The starting design is a nanobody that rests against a bacterial DsrE family protein, mainly through CDR3 with support from CDR2.

Target sequence: MKTTAVIISQSPLKTLRVAEALRMSVGLTLCDDAVRIVFVDDGVYTLLHTEPARVGMPEYSRHVRTLKDLGHAIYAERESLEERGLERISFKPEIVSRAEVIRLLLDSDAVIRY

Starting nanobody: QVQLQESGGGTVQPGGSLKLSCSAAPEISSSIKAMGWFRQAPGQEREFVAGIDRYVSGAYYADSVKGRFTISRDNAMNAVYLQMNSVKAEDTAVYYCAAALRYPNYLRAEWYDYWGQGTQVTVSS

Modelled complex:
Amino acid sequence: MKTTAVIISQSPLKTLRVAEALRMSVGLTLCDDAVRIVFVDDGVYTLLHTEPARVGMPEYSRHVRTLKDLGHAIYAERESLEERGLERISFKPEIVSRAEVIRLLLDSDAVIRY
Amino acid sequence: QVQLQESGGGTVQPGGSLKLSCSAAPEISSSIKAMGWFRQAPGQEREFVAGIDRYVSGAYYADSVKGRFTISRDNAMNAVYLQMNSVKAEDTAVYYCAAALRYPNYLRAEWYDYWGQGTQVTVSS
Repeated sequence: MKTTAVIISQSPLKTLRVAEALRMSVGLTLCDDAVRIVFVDDGVYTLLHTEPARVGMPEYSRHVRTLKDLGHAIYAERESLEERGLERISFKPEIVSRAEVIRLLLDSDAVIRY
Repeated sequence: QVQLQESGGGTVQPGGSLKLSCSAAPEISSSIKAMGWFRQAPGQEREFVAGIDRYVSGAYYADSVKGRFTISRDNAMNAVYLQMNSVKAEDTAVYYCAAALRYPNYLRAEWYDYWGQGTQVTVSS
């Protein structure tokens, strides 16, 4: 059993890597690992509230919900949210400082960055 | 050795409230990354109730207790609390405090390194 930190630093609007990272994270739960998803920098845009009238829920939103429901933690870096003026976000992530993100990474058995 | 000690258990009427407390021994409190509550009714498997991280105020709850129970902690992780409101007969169980030295999957008991001895909560008319 290992704790893996998955860092999401890029906007879902600019890359398919966000969806891939979240899908891989769901796969890690099949190995009895604990997963910590950490949104930093432009990755925090993944957390934006989307309009209900959009065509289907984005696949990554379903993956985020699934990880929370399975007992895994979702974090957002406070400084990244503040720097981008993001106040209304979805998924109710735990808001943590940049210093706490570093502690989460140092205390994890593995770190994967996207 | 007792590293976690629960208190506050007892008998409560349906719809009533009860607050459980758990204290961590000083020798482990600085190393705790998360704490949680589990419960076990007679003939049942131990099940997750609520969990909380050391460094963030967010909390995780089993679906069966969402909106009725609130977990909280002191800043030093010397203690964790479970406020039980709107209790039901199904909440009758022994409640166990647990502490993890790693960031856990909150639902899974094997992630927790220390366990209290349990405190009985009985919901009866």

All structures and binding outcomes here are computed predictions, not measurements. Residues are numbered sequentially along each chain, without an antibody numbering scheme.

In CDR3, the backbones of Y103 and P104 hydrogen-bond to target T3 and R36. Binder N105, Y106 and L107 gather around target L70 to H72, where a helix gives way to a loop, while binder W111 lies against target M1, K2, D33 and A34. Salt bridges join binder K33 to target D107 and binder R108 to target D32.

The first mutant carries S57->G, Y103->L and P104->T, and its predicted effect is to reduce binding greatly. S57 only grazes target E94, but Y103 and P104 both supply backbone hydrogen bonds. Losing the proline may loosen CDR3, although no reliable pose emerges to confirm this.

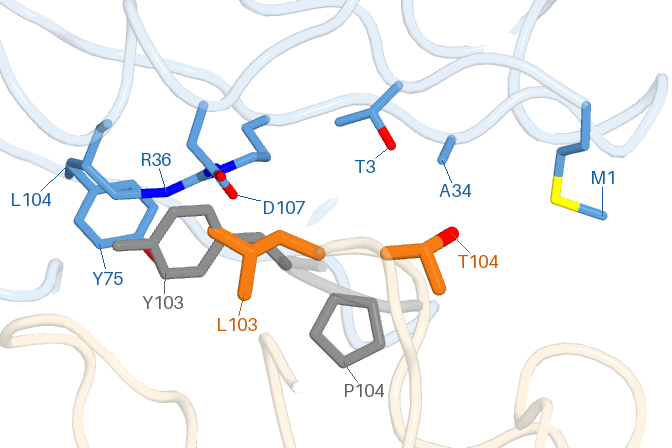
Binder edits Y103->L and P104->T near target T3, R36 and D107, with old side chains gray, new ones orange and target residues blue. Here and below, any dashes link polar atoms that lie close in one sampled model; a bond that most other predictions lack is treated as absent in the text.

Once G58->S, E110->G and W111->T are introduced, the modelled interaction weakens sharply, and the nanobody cannot be placed with confidence. E110 and W111 ordinarily cover target M1, and their much smaller replacements probably leave that surface bare.

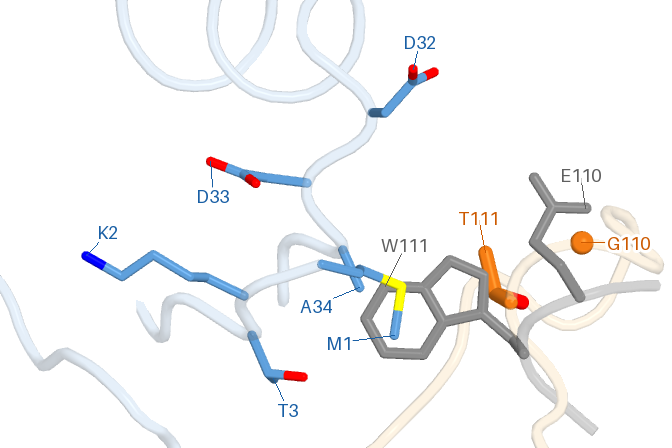
W111->T and E110->G beside target M1, K2, D33 and A34.

The binder carrying S57->K, Y60->K and Y103->K is predicted to fall far short of the starting design. The original Y60 touches target A73, and Y103 meets target R36, L104 and D107. The mutant's pose is uncertain, but flexible, charged lysines are plausibly poor substitutes for these rings.

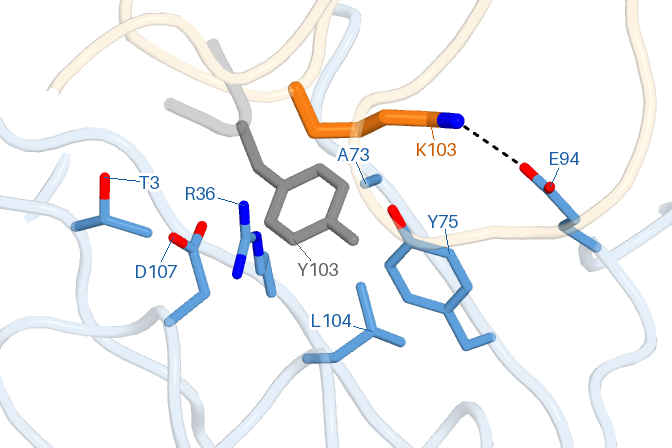
Y103->K among target T3, R36, L104 and D107.

What S57->G, Y103->N and N105->Y do is cut predicted binding severely, leaving no dependable pose. Binder N105 normally hydrogen-bonds to target H72 and the backbone of L70, and a bulky tyrosine is unlikely to reproduce the geometry of that small amide.

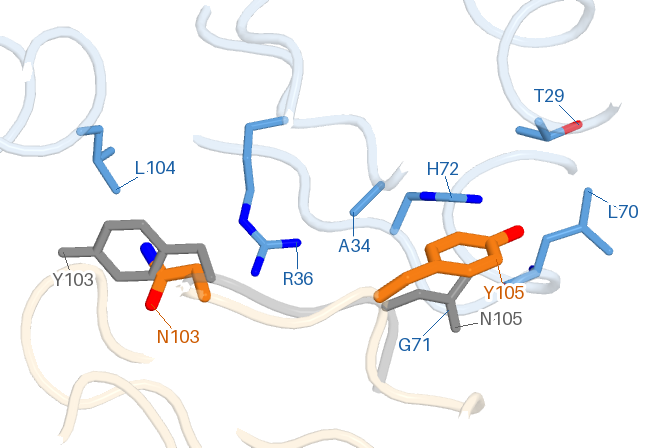
N105->Y and Y103->N overlaid on the starting pose, near target R36, L70 and H72.

The effect of Y55->K, Y60->R and L107->H is a large drop in computed binding. Y55 only brushes target E100 and R103, whereas L107 rests on target L70 and G71. Losing that nonpolar contact or adding positive charge could be responsible, but the model offers no firm arrangement to inspect.

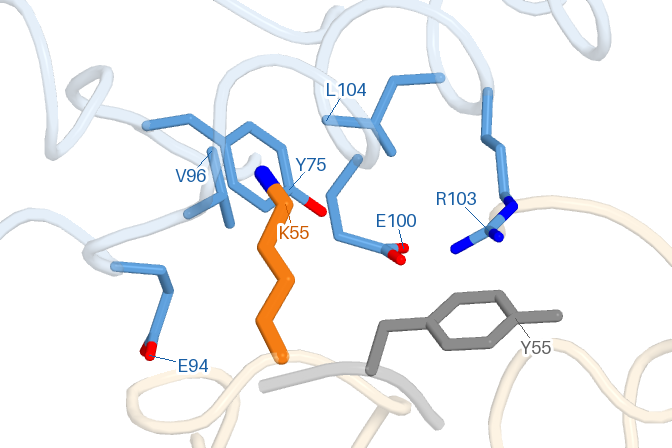
Y55->K overlaid on the starting pose, near target E100 and R103.

With Y103->K, E110->W and W111->H in place, the predicted interaction becomes much weaker and its geometry unclear. A tryptophan at 110 apparently cannot make up for changing both the ring over target M1 and A34 and the ring against target R36.

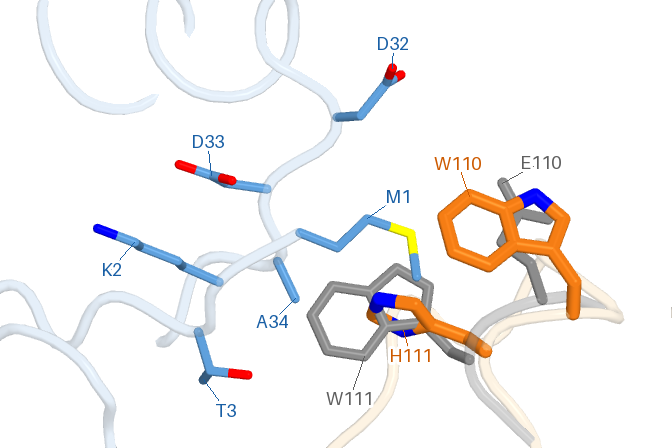
W111->H and E110->W overlaid on the starting pose, beside target M1, D33 and A34.

A mutant bearing D53->E, Y103->L and D113->N far outperforms the starting design in predicted binding. E53 keeps the hydrogen bond to target Y75 and adds a salt bridge to target R36, probably because glutamate reaches one methylene farther. L103 retains the backbone bond to target T3 and the contact with D107, but now leans on T3 instead of R36 and L104. The smaller side chain may thus free that arginine for E53.

Position 113 has no stable contact before or after. Elsewhere, binder Y60 gains a hydrogen bond to the target G71 backbone, and binder R102 pairs with target D109. No edit can be credited alone, and all three pass into the working design.

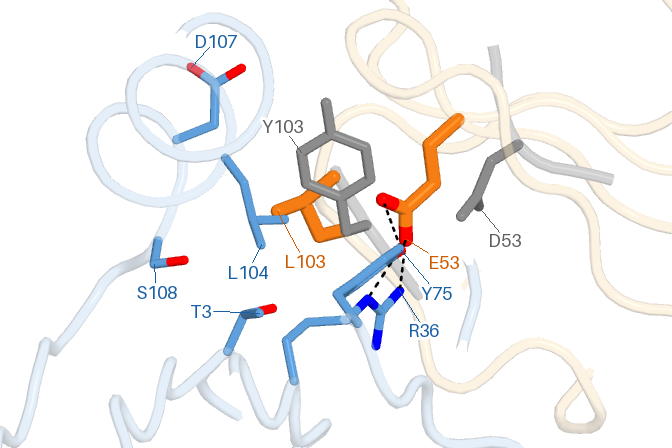
Y103->L and D53->E with target T3, R36, Y75 and D107.

Adding N105->H and L107->F to this working design lowers predicted binding steeply. Both new residues keep the old partners, and H105 also reaches target A34. However, binder Y60 and Y106 lose their hydrogen bonds to target G71, suggesting that the larger rings displace their neighbours.

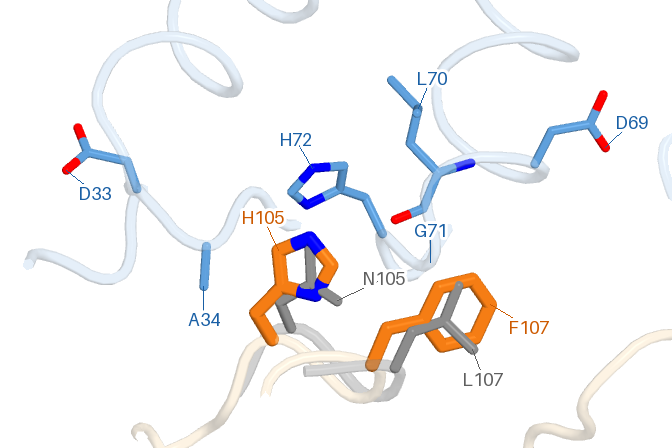
N105->H and L107->F around target L70, G71 and H72.

What Y55->T, L103->Y and W111->Y do to modelled binding is reduce it greatly, with no trustworthy pose. In the working design, Y55 hydrogen-bonds to target R103 and also lies against target D107. Threonine may be too short for this, though the changes facing target T3 and M1 could matter as much.

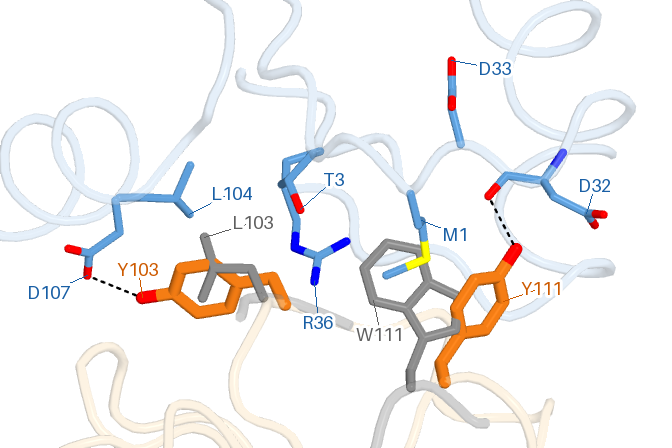
L103->Y and W111->Y near target M1, T3, R36 and D107.

Once K33->L and Y55->E are made, the expected interaction weakens drastically. Leucine cannot preserve the salt bridge from K33 to target D107, and E55 would bring a negative charge toward that same aspartate. This reading is tentative because the mutant has no well-defined placement.

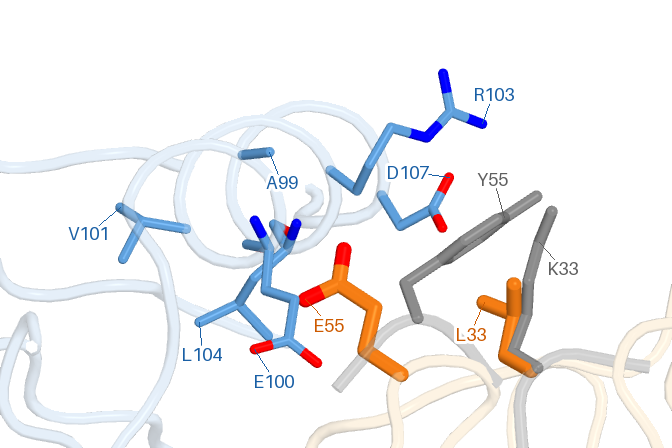
Y55->E and K33->L overlaid on the working design's pose, near target R103 and D107.

The binder with G58->W and Y106->F trails the working design by a wide predicted margin. Where glycine hardly meets target E94, W58 hydrogen-bonds to it and also contacts target A73. Yet F106 loses the backbone bond to target G71, and the links from binder S57, Y60 and R102 to target E100, G71 and D109 disappear. A local gain seems to cost the wider fit.

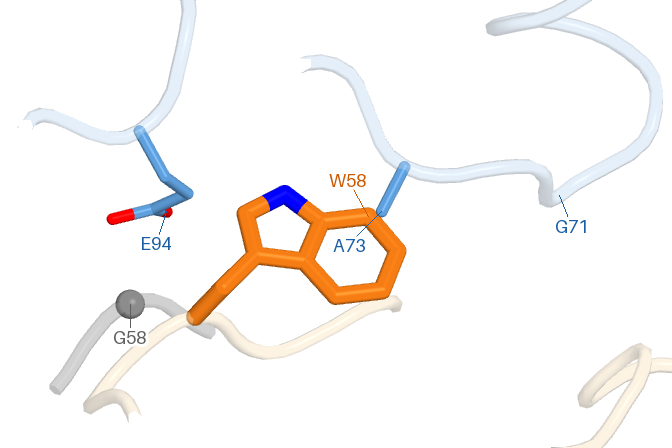
G58->W beside target G71, A73 and E94.

Together, K33->N, V56->N and Y60->R strongly reduce predicted binding and leave the pose unresolved. They remove the charge facing target D107, the nonpolar group against target Y75 and V96, and the tyrosine bonded to the backbone of target K68 and G71. Any of these losses could contribute.

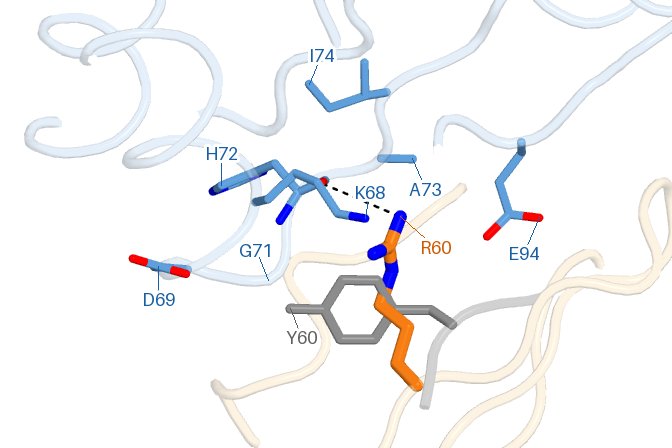
Y60->R near target K68, G71 and A73.

The predicted effect of R54->W with R102->K is to improve binding. Position 54 makes no lasting contact as either residue, and K102 keeps arginine's hydrogen bond to the target M1 backbone and its salt bridge to target D109. Binder V56 shifts from target Y75 and V96 toward R103, a target arginine that also ends up close to the like-charged binder K33. These contacts do not readily explain the gain. Both edits join the working design.

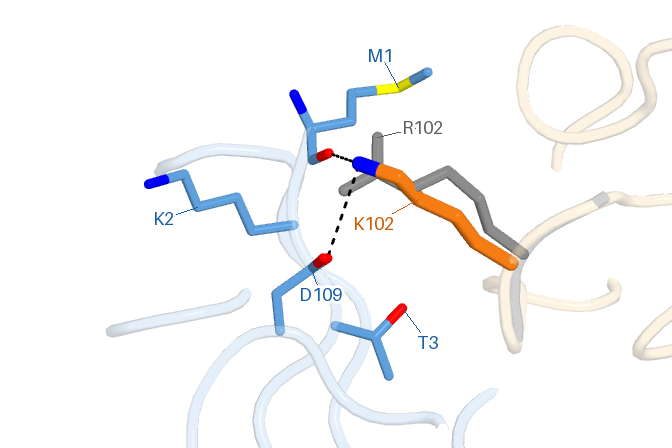
R102->K with target M1 and D109.

When Y55->H and V56->A are introduced, the computed interaction weakens greatly. H55 still touches target R103, but A56 reaches only target L104, whereas valine also meets E100 and R103. Thinner coverage of this helix may contribute, as may the loss of binder Y60's hold on target K68.

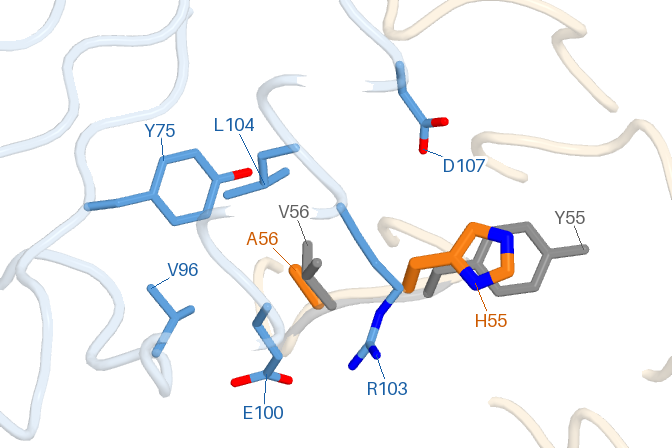
V56->A and Y55->H along target E100, R103 and L104.

The mutant carrying L103->Y and W111->E is predicted to bind far less well than the working design. Y103 keeps its backbone bond, but its side chain lies against target R36 instead of T3. E111 touches only target M1, giving up K2, D33 and A34, and its charge probably suits the acidic target D32 and D33 poorly.

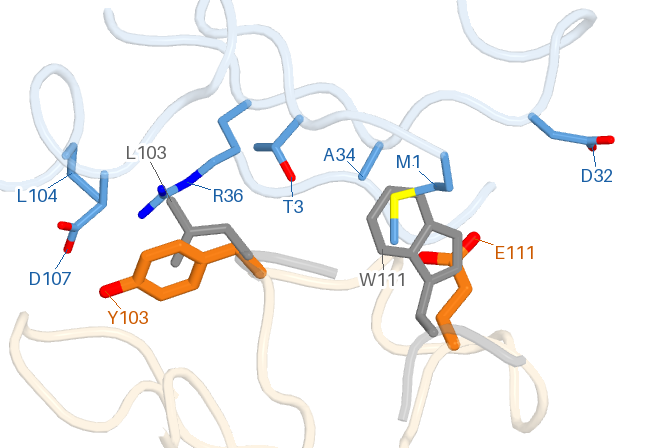
L103->Y and W111->E near target M1, D32, A34 and R36.

What K102->R, L103->Y and W111->Y do is lower modelled binding sharply. R102 keeps lysine's contacts, while Y103 adds a hydrogen bond to target D107 and Y111 adds one to the target D32 backbone. These apparently fail to offset the lost packing on target K2, T3 and D33 and the release of target K68 by binder Y60.

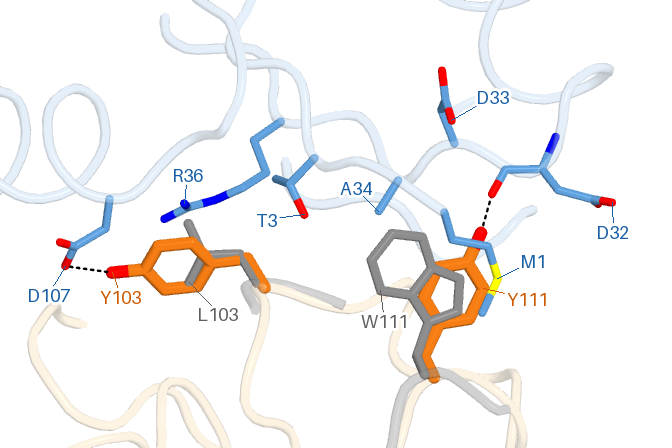
L103->Y and W111->Y with target M1, D32, R36 and D107.

The result of Y60->R, L103->F and Y106->G is a large fall in predicted binding. R60 and G106 merely skim the surface, losing their hydrogen bonds to target K68 and G71, and F103 turns toward target R36 and A73. Binder P104 and N105 also lose bonds to target R36 and L70, which suggests that CDR3 has slipped.

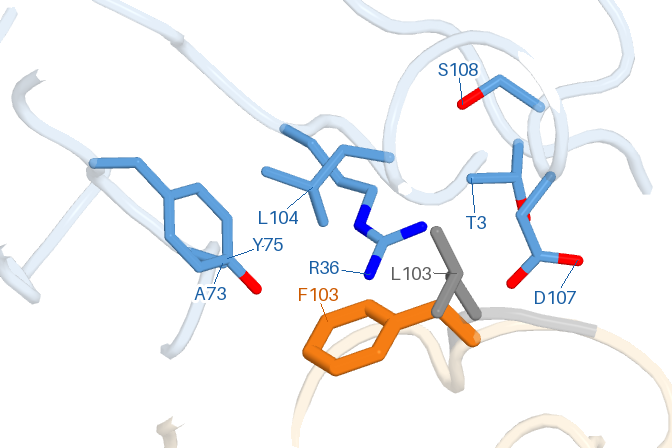
L103->F among target T3, R36, A73 and D107.

The best design overall carries D53->E, R54->W, R102->K, Y103->L and D113->N. It is predicted to bind far better than the start, with moderate confidence in the modelled interface.

Final nanobody: QVQLQESGGGTVQPGGSLKLSCSAAPEISSSIKAMGWFRQAPGQEREFVAGIEWYVSGAYYADSVKGRFTISRDNAMNAVYLQMNSVKAEDTAVYYCAAALKLPNYLRAEWYNYWGQGTQVTVSS

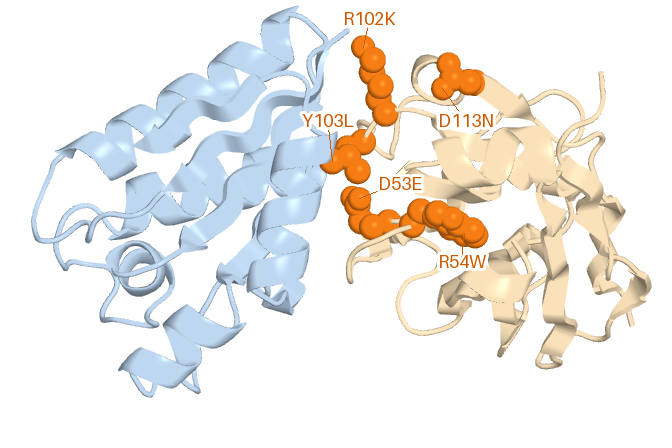
The final complex, with the target pale blue, the binder pale orange and side chains that differ from the start as orange spheres.

Against this target, the predictions favor a CDR3 whose backbone at 103, 104 and 106 bonds to target T3, R36 and G71. The preferred side chains are leucines at 103 and 107, proline at 104, a compact asparagine at 105, tyrosine at 106 and a broad tryptophan at 111 over the target's N terminus. Around them lie complementary charges: binder E53, K102 and R108 face target R36, D109 and D32, and binder K33 stays beside target D107. In CDR2, Y55 and V56 cover the helix around target R103, while Y60 bonds to the target K68 backbone.

Because the edits come in groups, preferences at single positions remain inferences. The predictions disfavor combinations that shrink binder W111, put a positive charge at 60, or add bulk at 58 or 105, and new local contacts are a poor trade when the hydrogen bonds to target K68 or G71 are lost.